# Side-chain edits in a minibinder against a tetratricopeptide repeat protein

The starting design is a 71-residue minibinder that lays two helices against a tetratricopeptide repeat protein from a Gammaproteobacteria bacterium.

Target sequence: MANINSLTRMLERGQDSALLRFGLACAYLKEKPQDYQASLIQHLEQCLHLDPNYTAAYTMLAKAQIDQEAVSDAKRTLTAGIARASAQKDLQAEKTMAVFLKRISH

Starting binder sequence: DDDDDDDDDDEEIISIFINIFEALITFFDDWEDDDGKAVLLKYLQKILKKDVSGKVKDKIMKAIKKFLKEN

The two are predicted to dock like this:
Amino acid sequence: MANINSLTRMLERGQDSALLRFGLACAYLKEKPQDYQASLIQHLEQCLHLDPNYTAAYTMLAKAQIDQEAVSDAKRTLTAGIARASAQKDLQAEKTMAVFLKRISH
Amino acid sequence: DDDDDDDDDDEEIISIFINIFEALITFFDDWEDDDGKAVLLKYLQKILKKDVSGKVKDKIMKAIKKFLKEN
């Protein structure tokens, strides 16, 4: 089973990819080691750097940013994700992120 | 070749997707938003088509379908 240690080992071998970064973020969410939120955000940001069309990462990053009370960052993240979902004609993802953005804009 | 790292990479890729699937379910459970989970699961499936061989994809899809039947 993939965990933080095994995925970090893959990353150290130079296998950096959007999929690996998203997997690491998910591993941090599952294991929740102490102070995991910074690592979670860092890996999601790198995921989006490697693949700006990774719409699932936008939603997860925004939630992590809200949990850290970085609401302005979360708004920026969701706005970018909505634009990417729209360009990909992914109406479901666009709608989901728009609902999230509306919720946190109050 | 059969002794290449490809087999080990496939198993690690499978593990990454299963880990993502489990985390997505748990992560959005805090929102009590079943629609959010379904949307993210569809994105997991889209990512699978992009990055994996047909045999590895079949294993991952089987695991996802089994979980959906149980829930």

The binder's first helix sets Ile16, Ile20, Ala23, Leu24 and Phe27 along a largely nonpolar target surface that includes Leu7, Phe22, Cys26 and Met60. In the following loop, binder Trp31 reaches target Phe100 and Arg103, while the second helix contributes Tyr43, Ile47 and salt bridges from Lys46 and Lys50. All structures and effects on binding described here come from computational prediction, and none has been measured. Each mutant is compared with the current lead, initially the starting design.

## The helical faces and their connecting loop

Introducing glutamate 12 to glutamine and tyrosine 43 to aspartate leaves the binder's predicted affinity about the same. Glu12 originally touches target Met10 and pairs with Arg13, while Tyr43 covers target Thr55, Ala56 and Ala93. The mutant cannot be placed reliably, so the tie is weak evidence that either residue is dispensable. The lead is unchanged.

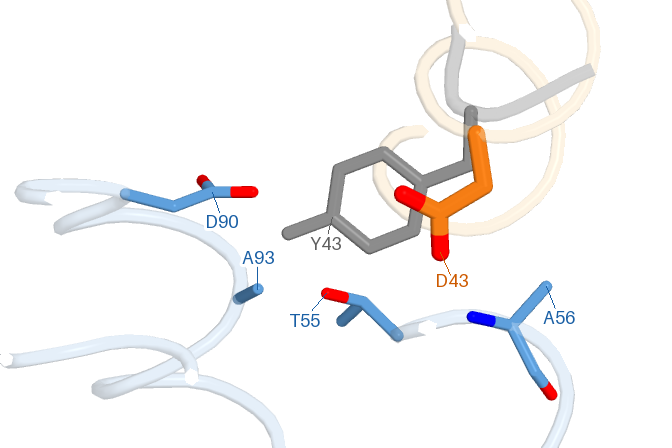
Tyrosine 43 to aspartate near target Thr55, Ala56, Asp90 and Ala93, with the old side chain gray, the new one orange and target residues blue. Dashes in these pictures mark polar contacts in a single prediction; the text follows the consensus of the predictions, so the two can differ.

The binder with tryptophan 31 to leucine is a predicted hit comparable to the current lead, and is not adopted. The indole lies against target Lys63, Phe100 and Arg103. Leucine keeps Phe100 and hydrogen-bonds to Arg103 through its backbone, while binder Phe27 and Val39 gain target Thr59 and Ala93, respectively. These gains may offset the smaller side chain.

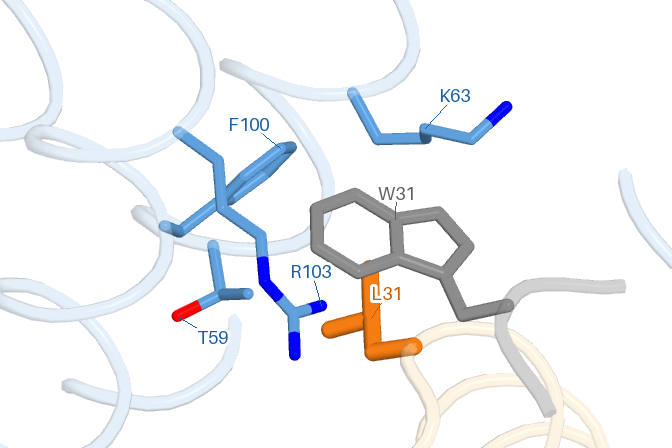
Tryptophan 31 to leucine, with target Thr59, Lys63, Phe100 and Arg103.

Changing glutamate 22 to aspartate and isoleucine 47 to lysine yields a binder expected to grip less firmly. In the current lead, Glu22 forms a salt bridge with target Lys30, and Ile47 rests against target Tyr54. The mutant's placement is uncertain, and either the shortened acid or the charge at a nonpolar contact could be responsible.

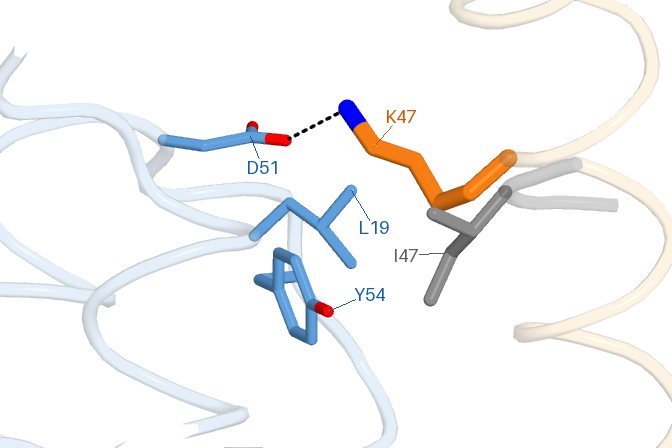
Isoleucine 47 to lysine, with target Leu19, Asp51 and Tyr54.

Aspartate 9 to asparagine with phenylalanine 27 to aspartate is predicted to be affinity-reducing. Asp9 has no persistent partner, whereas Phe27 lies among target Leu29, Met60 and Lys63. No dependable complex emerges. Replacing that ring with a carboxylate is the likelier cause, although the edits are not separated.

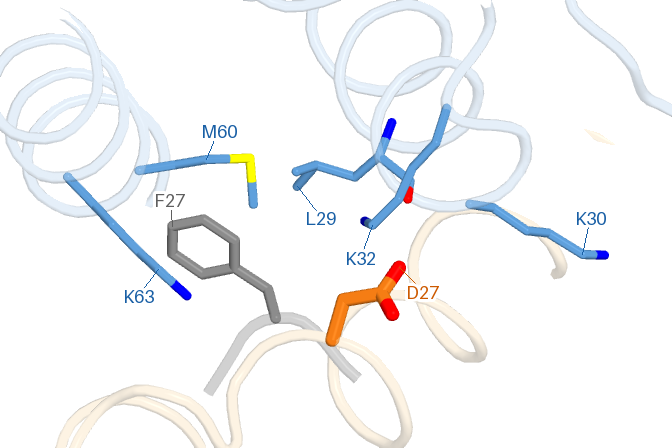
Phenylalanine 27 to aspartate, with target Leu29, Lys30, Lys32, Met60 and Lys63.

Following leucine 24 to aspartate, the binder is expected to bind less tightly. Leu24 meets target Phe22 and Met60, neither of which can compensate a charge taken out of water. The mutant has no well-defined position on the target, but the result suggests that this site needs a hydrophobic side chain.

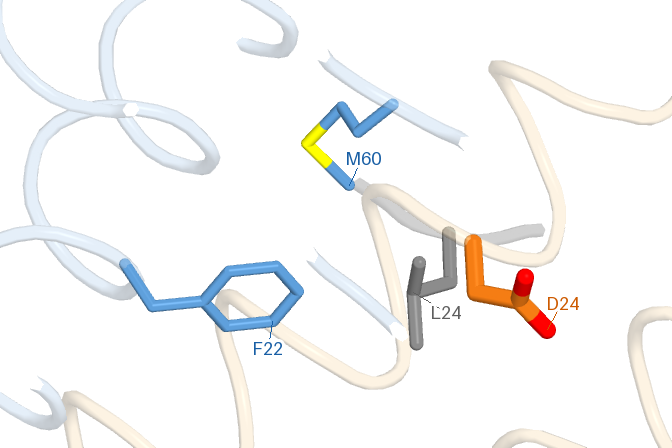
Leucine 24 to aspartate, with target Phe22 and Met60.

Introducing threonine 26 to isoleucine and valine 39 to serine raises predicted affinity, and this mutant becomes the current lead. Thr26 has no regular contact, but isoleucine reaches target Lys30, probably along its hydrocarbon stem. Val39 grazes target Gln92 and Thr96, and serine only Gln92. Binder Phe27 also gains target Thr59. Added nonpolar contact is a plausible explanation, though neither edit is tested alone.

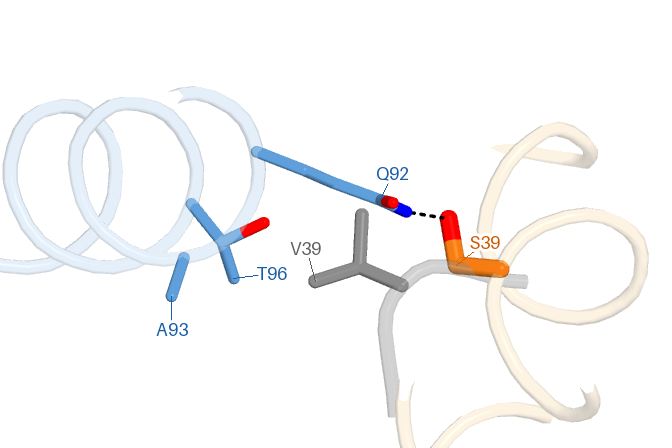
Valine 39 to serine, with target Gln92, Ala93 and Thr96.

## The surface around target Cys26

The binder with alanine 23 to valine is predicted to be a much weaker hit than the current lead. The alanine methyl sits against target Cys26 and Lys30, and with valine the binding arrangement becomes uncertain. A branched side chain may be too bulky where the two helices approach closely.

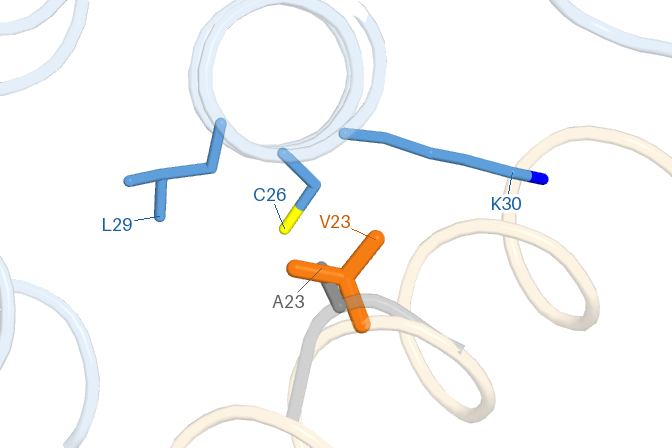
Alanine 23 to valine, with target Cys26, Leu29 and Lys30.

Combining alanine 23 to valine with tyrosine 43 to methionine yields a binder modelled to grip less firmly than the current lead. Valine keeps target Cys26 but exchanges Lys30 for Leu29, while methionine keeps target Ala56 and exchanges Ala93 for Tyr54. Binder Phe27 loses target Thr59, and binder Ile47 loses target Phe22. The penalty is milder than with valine alone, perhaps because flexible methionine lets the binder resettle.

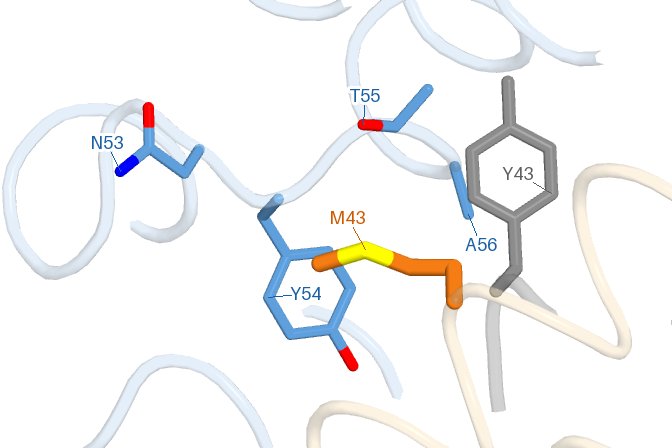
Tyrosine 43 to methionine, with the old binder laid onto the new pose and target Asn53, Tyr54, Thr55 and Ala56 drawn.

## The polar edge around target Asp90

Lysine 42 to histidine is predicted to be affinity-enhancing and is carried forward. Lysine touches only target Gln92, whereas histidine also contacts Ala93 and Asp90, hydrogen-bonding to the latter. Binder Tyr43 gains a hydrogen bond to target Thr59, and binder Glu12 a salt bridge with target Arg13, although binder Lys46 lies less closely against Asp90. The compact ring seems to suit this edge by combining surface contact with a polar bond.

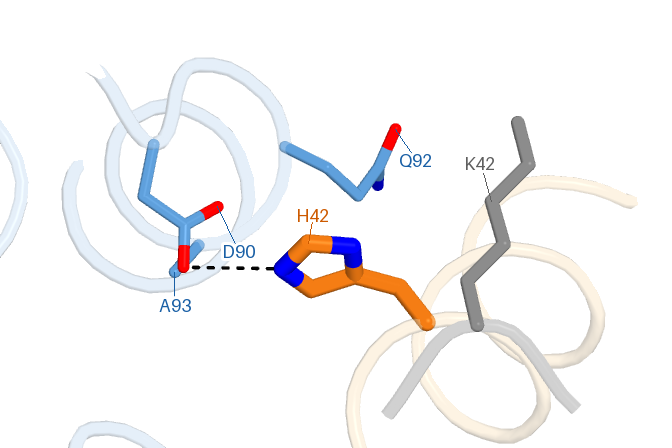
Lysine 42 to histidine, with target Asp90, Gln92 and Ala93.

Following lysine 46 to threonine and lysine 50 to asparagine, the binder is expected to bind about as tightly as the current lead, which stays. Lys46 bonds to target Gln88 and Asp90, and Lys50 pairs with target Asp51. Threonine merely brushes target Thr55 and Asp90, and asparagine finds no lasting partner. The lost salt bridges may be worth little in water, or be offset by gains elsewhere, including one between binder Asp33 and target Arg103.

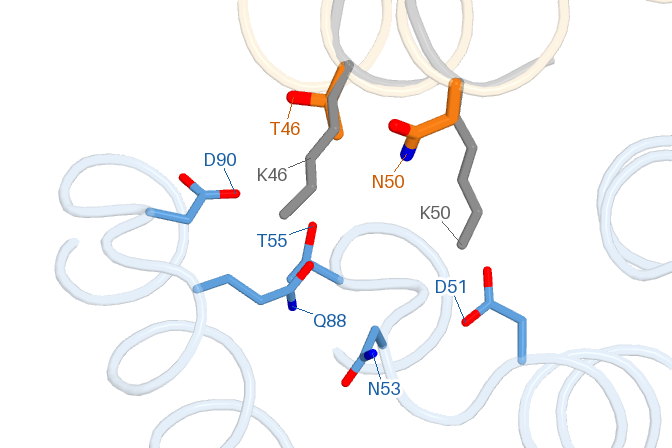
Lysine 46 to threonine and lysine 50 to asparagine, with target Asp51, Asn53, Thr55, Gln88 and Asp90.

## The first helix and neighbouring positions

Introducing phenylalanine 27 to leucine greatly raises predicted affinity, making this mutant the current lead. Leucine retains target Thr59, Met60 and Lys63, and trades Leu29 for Phe100. Binder Ile26 takes over Leu29, binder Phe28 gains target Thr96, and the backbone hydrogen bond made by binder Asn19 moves from target Gly23 to Ala2. A smaller residue that remains hydrophobic apparently lets the helix seat better.

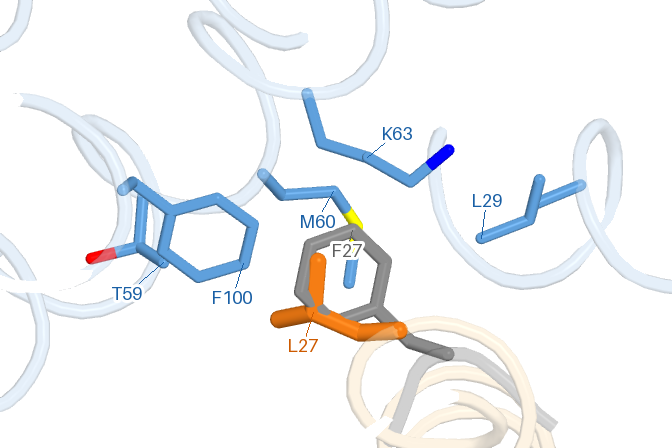
Phenylalanine 27 to leucine, with target Leu29, Thr59, Met60, Lys63 and Phe100.

The binder with glutamate 22 to aspartate, now alone, is a weaker predicted hit than the current lead. Both acids touch target Lys30 and form a salt bridge with it, so the contacts do not explain the loss. Aspartate's lower helix propensity may contribute.

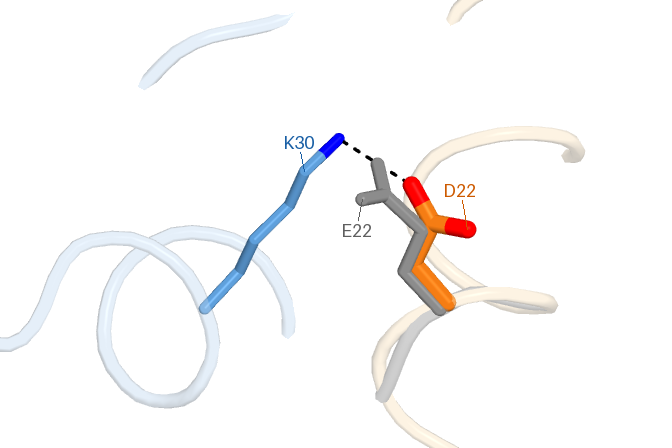
Glutamate 22 to aspartate, with target Lys30.

Changing phenylalanine 28 to tyrosine and aspartate 35 to glutamate yields a binder expected to grip far less firmly. The ring leaves target Thr96 and Phe100 for Thr59. Glu35, unlike the unengaged aspartate, hydrogen-bonds to target Gln92 and pairs with Lys95. However, binder Asp30 loses its salt bridge with target Arg103, and binder Tyr43 loses contact with Thr59. The new polar bonds appear insufficient to offset this rearrangement.

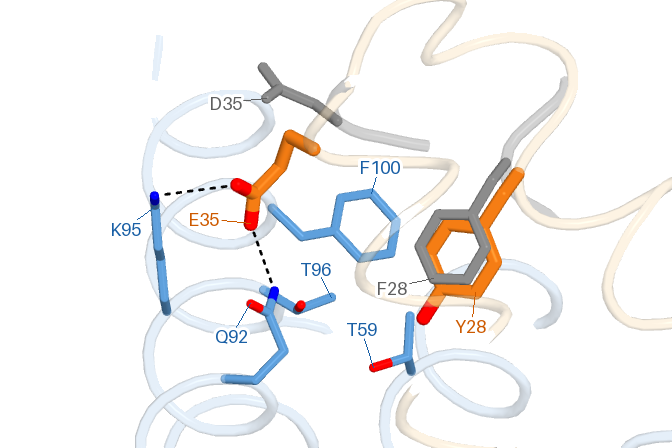
Phenylalanine 28 to tyrosine and aspartate 35 to glutamate, with target Thr59, Gln92, Lys95, Thr96 and Phe100.

Aspartate 3 to leucine with alanine 38 to glutamate is predicted to be affinity-enhancing, and both edits enter the current lead. Position 3 stays unengaged, while glutamate turns alanine's glancing touch on target Gln92 into fuller contact. Binder Ile16 gains target Met10, and binder Asn19 bonds to the backbone of target Gly23 again instead of Ala2. The longer side chain at 38 may help, but its effect is not isolated.

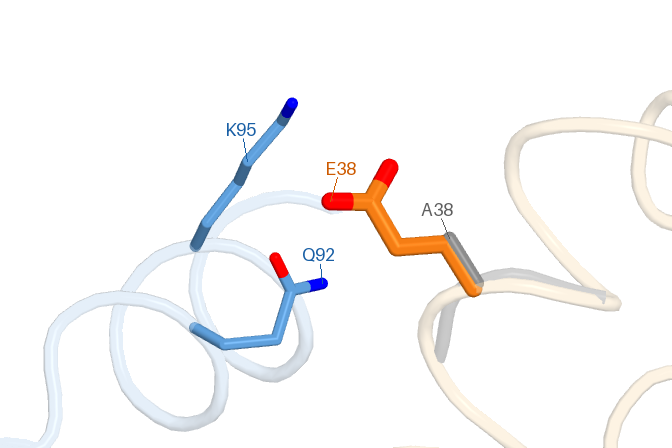
Alanine 38 to glutamate, with target Gln92 and Lys95.

Following asparagine 19 to alanine, the binder is expected to bind less tightly. Asn19 touches target Ala2 and Ala27 and hydrogen-bonds to Lys30 and the Gly23 backbone. Alanine only skims target Ala2, Gly23 and Cys26, and binder Ser15 loses its bond to the Ala2 backbone. The amide probably anchors this stretch in a way that a methyl cannot.

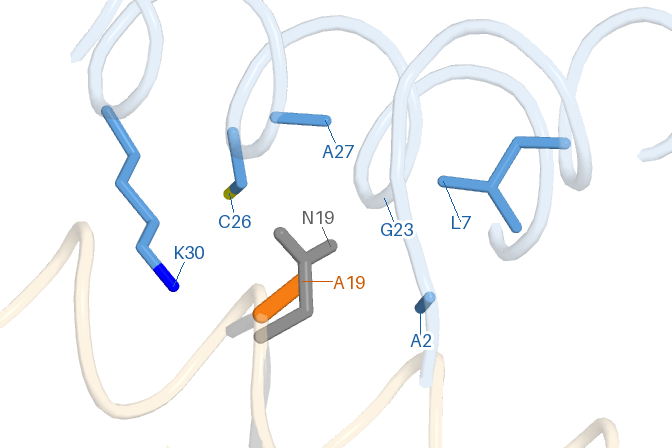
Asparagine 19 to alanine, with target Ala2, Leu7, Gly23, Cys26, Ala27 and Lys30.

Introducing phenylalanine 28 to tryptophan sharply lowers predicted affinity. The indole keeps target Thr96 and adds Thr59, but binder Ser15, Ile26 and Asp30 lose their respective contacts with target Met1, Leu29 and Arg103. Despite some gains elsewhere, the larger ring seems to disturb the seating of the helix.

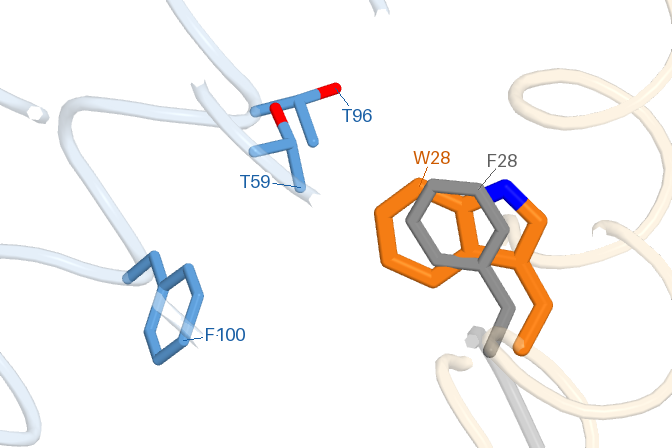
Phenylalanine 28 to tryptophan, with target Thr59, Thr96 and Phe100.

The binder with isoleucine 16 to tryptophan and aspartate 51 to alanine is a weaker predicted hit than the current lead. Tryptophan extends isoleucine's contacts with target Leu7 and Met10 to Ala2, Leu19 and Leu20. Meanwhile, the contact of binder position 51 with target Leu19 fades, binder Phe17 loses that leucine, and binder Asn19 loses its bond to target Gly23. The indole may displace its neighbours, although either edit could contribute.

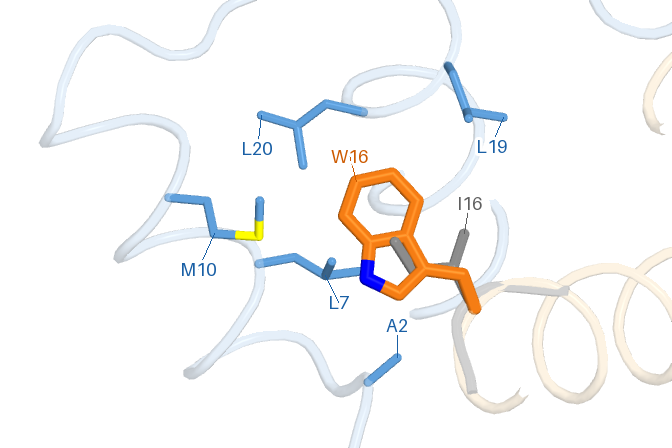
Isoleucine 16 to tryptophan, with target Ala2, Leu7, Met10, Leu19 and Leu20.

Phenylalanine 28 to tyrosine alone yields a binder modelled to grip far less firmly than the current lead. Where phenylalanine rests against target Thr96, tyrosine only grazes Thr96 and Thr59. Binder Ile26, Asp30 and Trp31 lose target Leu29, Arg103 and Val99, respectively. This edit could therefore account for the earlier loss alongside Glu35 and, like tryptophan, suggests little room beyond a plain phenyl ring.

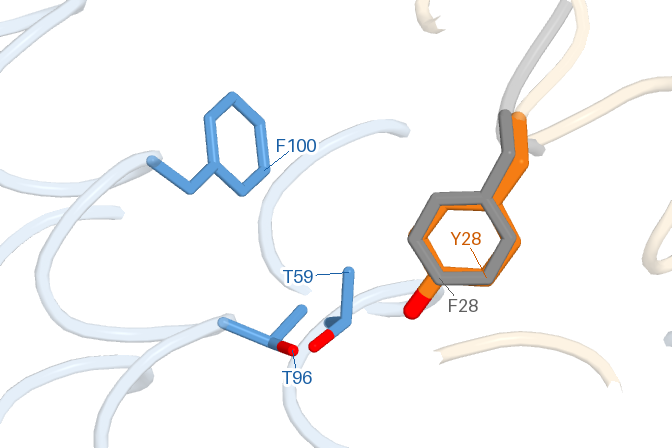
Phenylalanine 28 to tyrosine, with target Thr59, Thr96 and Phe100.

## The interface as a whole

The best design carries Leu3, Ile26, Leu27, Glu38, Ser39 and His42. Its interface is modelled with confidence, and its predicted binding is far stronger than that of the starting design.

Final binder sequence: DDLDDDDDDDEEIISIFINIFEALIILFDDWEDDDGKESLLHYLQKILKKDVSGKVKDKIMKAIKKFLKEN

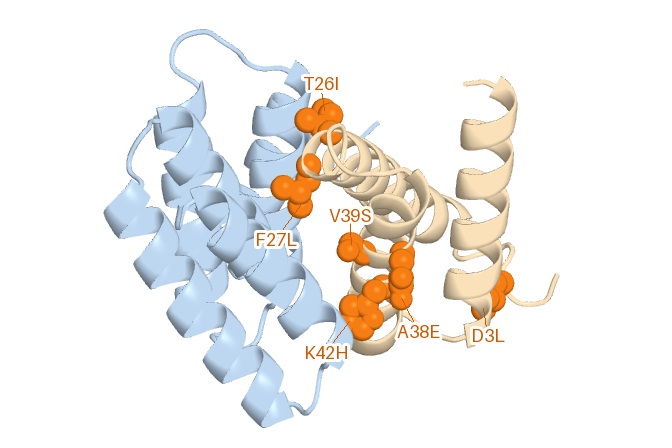
The final complex, with the target pale blue, the binder pale orange and side chains that differ from the start as orange spheres.

Against this target, the predictions favor a nonpolar first helix with closely matched side-chain sizes. That means alanine at binder position 23 against target Cys26, leucine at 24, leucine at 27 beside target Met60 and Lys63, and phenylalanine at 28 against target Thr96. Binder Ile16, Ile20, Ile26, Tyr43 and Ile47 extend this surface, although their individual contributions are not established.

Around that core, the predictions favor asparagine at binder position 19 for the target's Gly23 backbone and Lys30, glutamate at 22 for the same lysine, and histidine at 42 for target Asp90. Ser39 and Glu38 are supported only as members of paired edits. Binder position 31 tolerates leucine, and the lysines at 46 and 50 appear replaceable. The changes to avoid are charge within the nonpolar face, shortening at 19 or 22, and added bulk at 23 or 28, even when the larger residue reaches more of the target.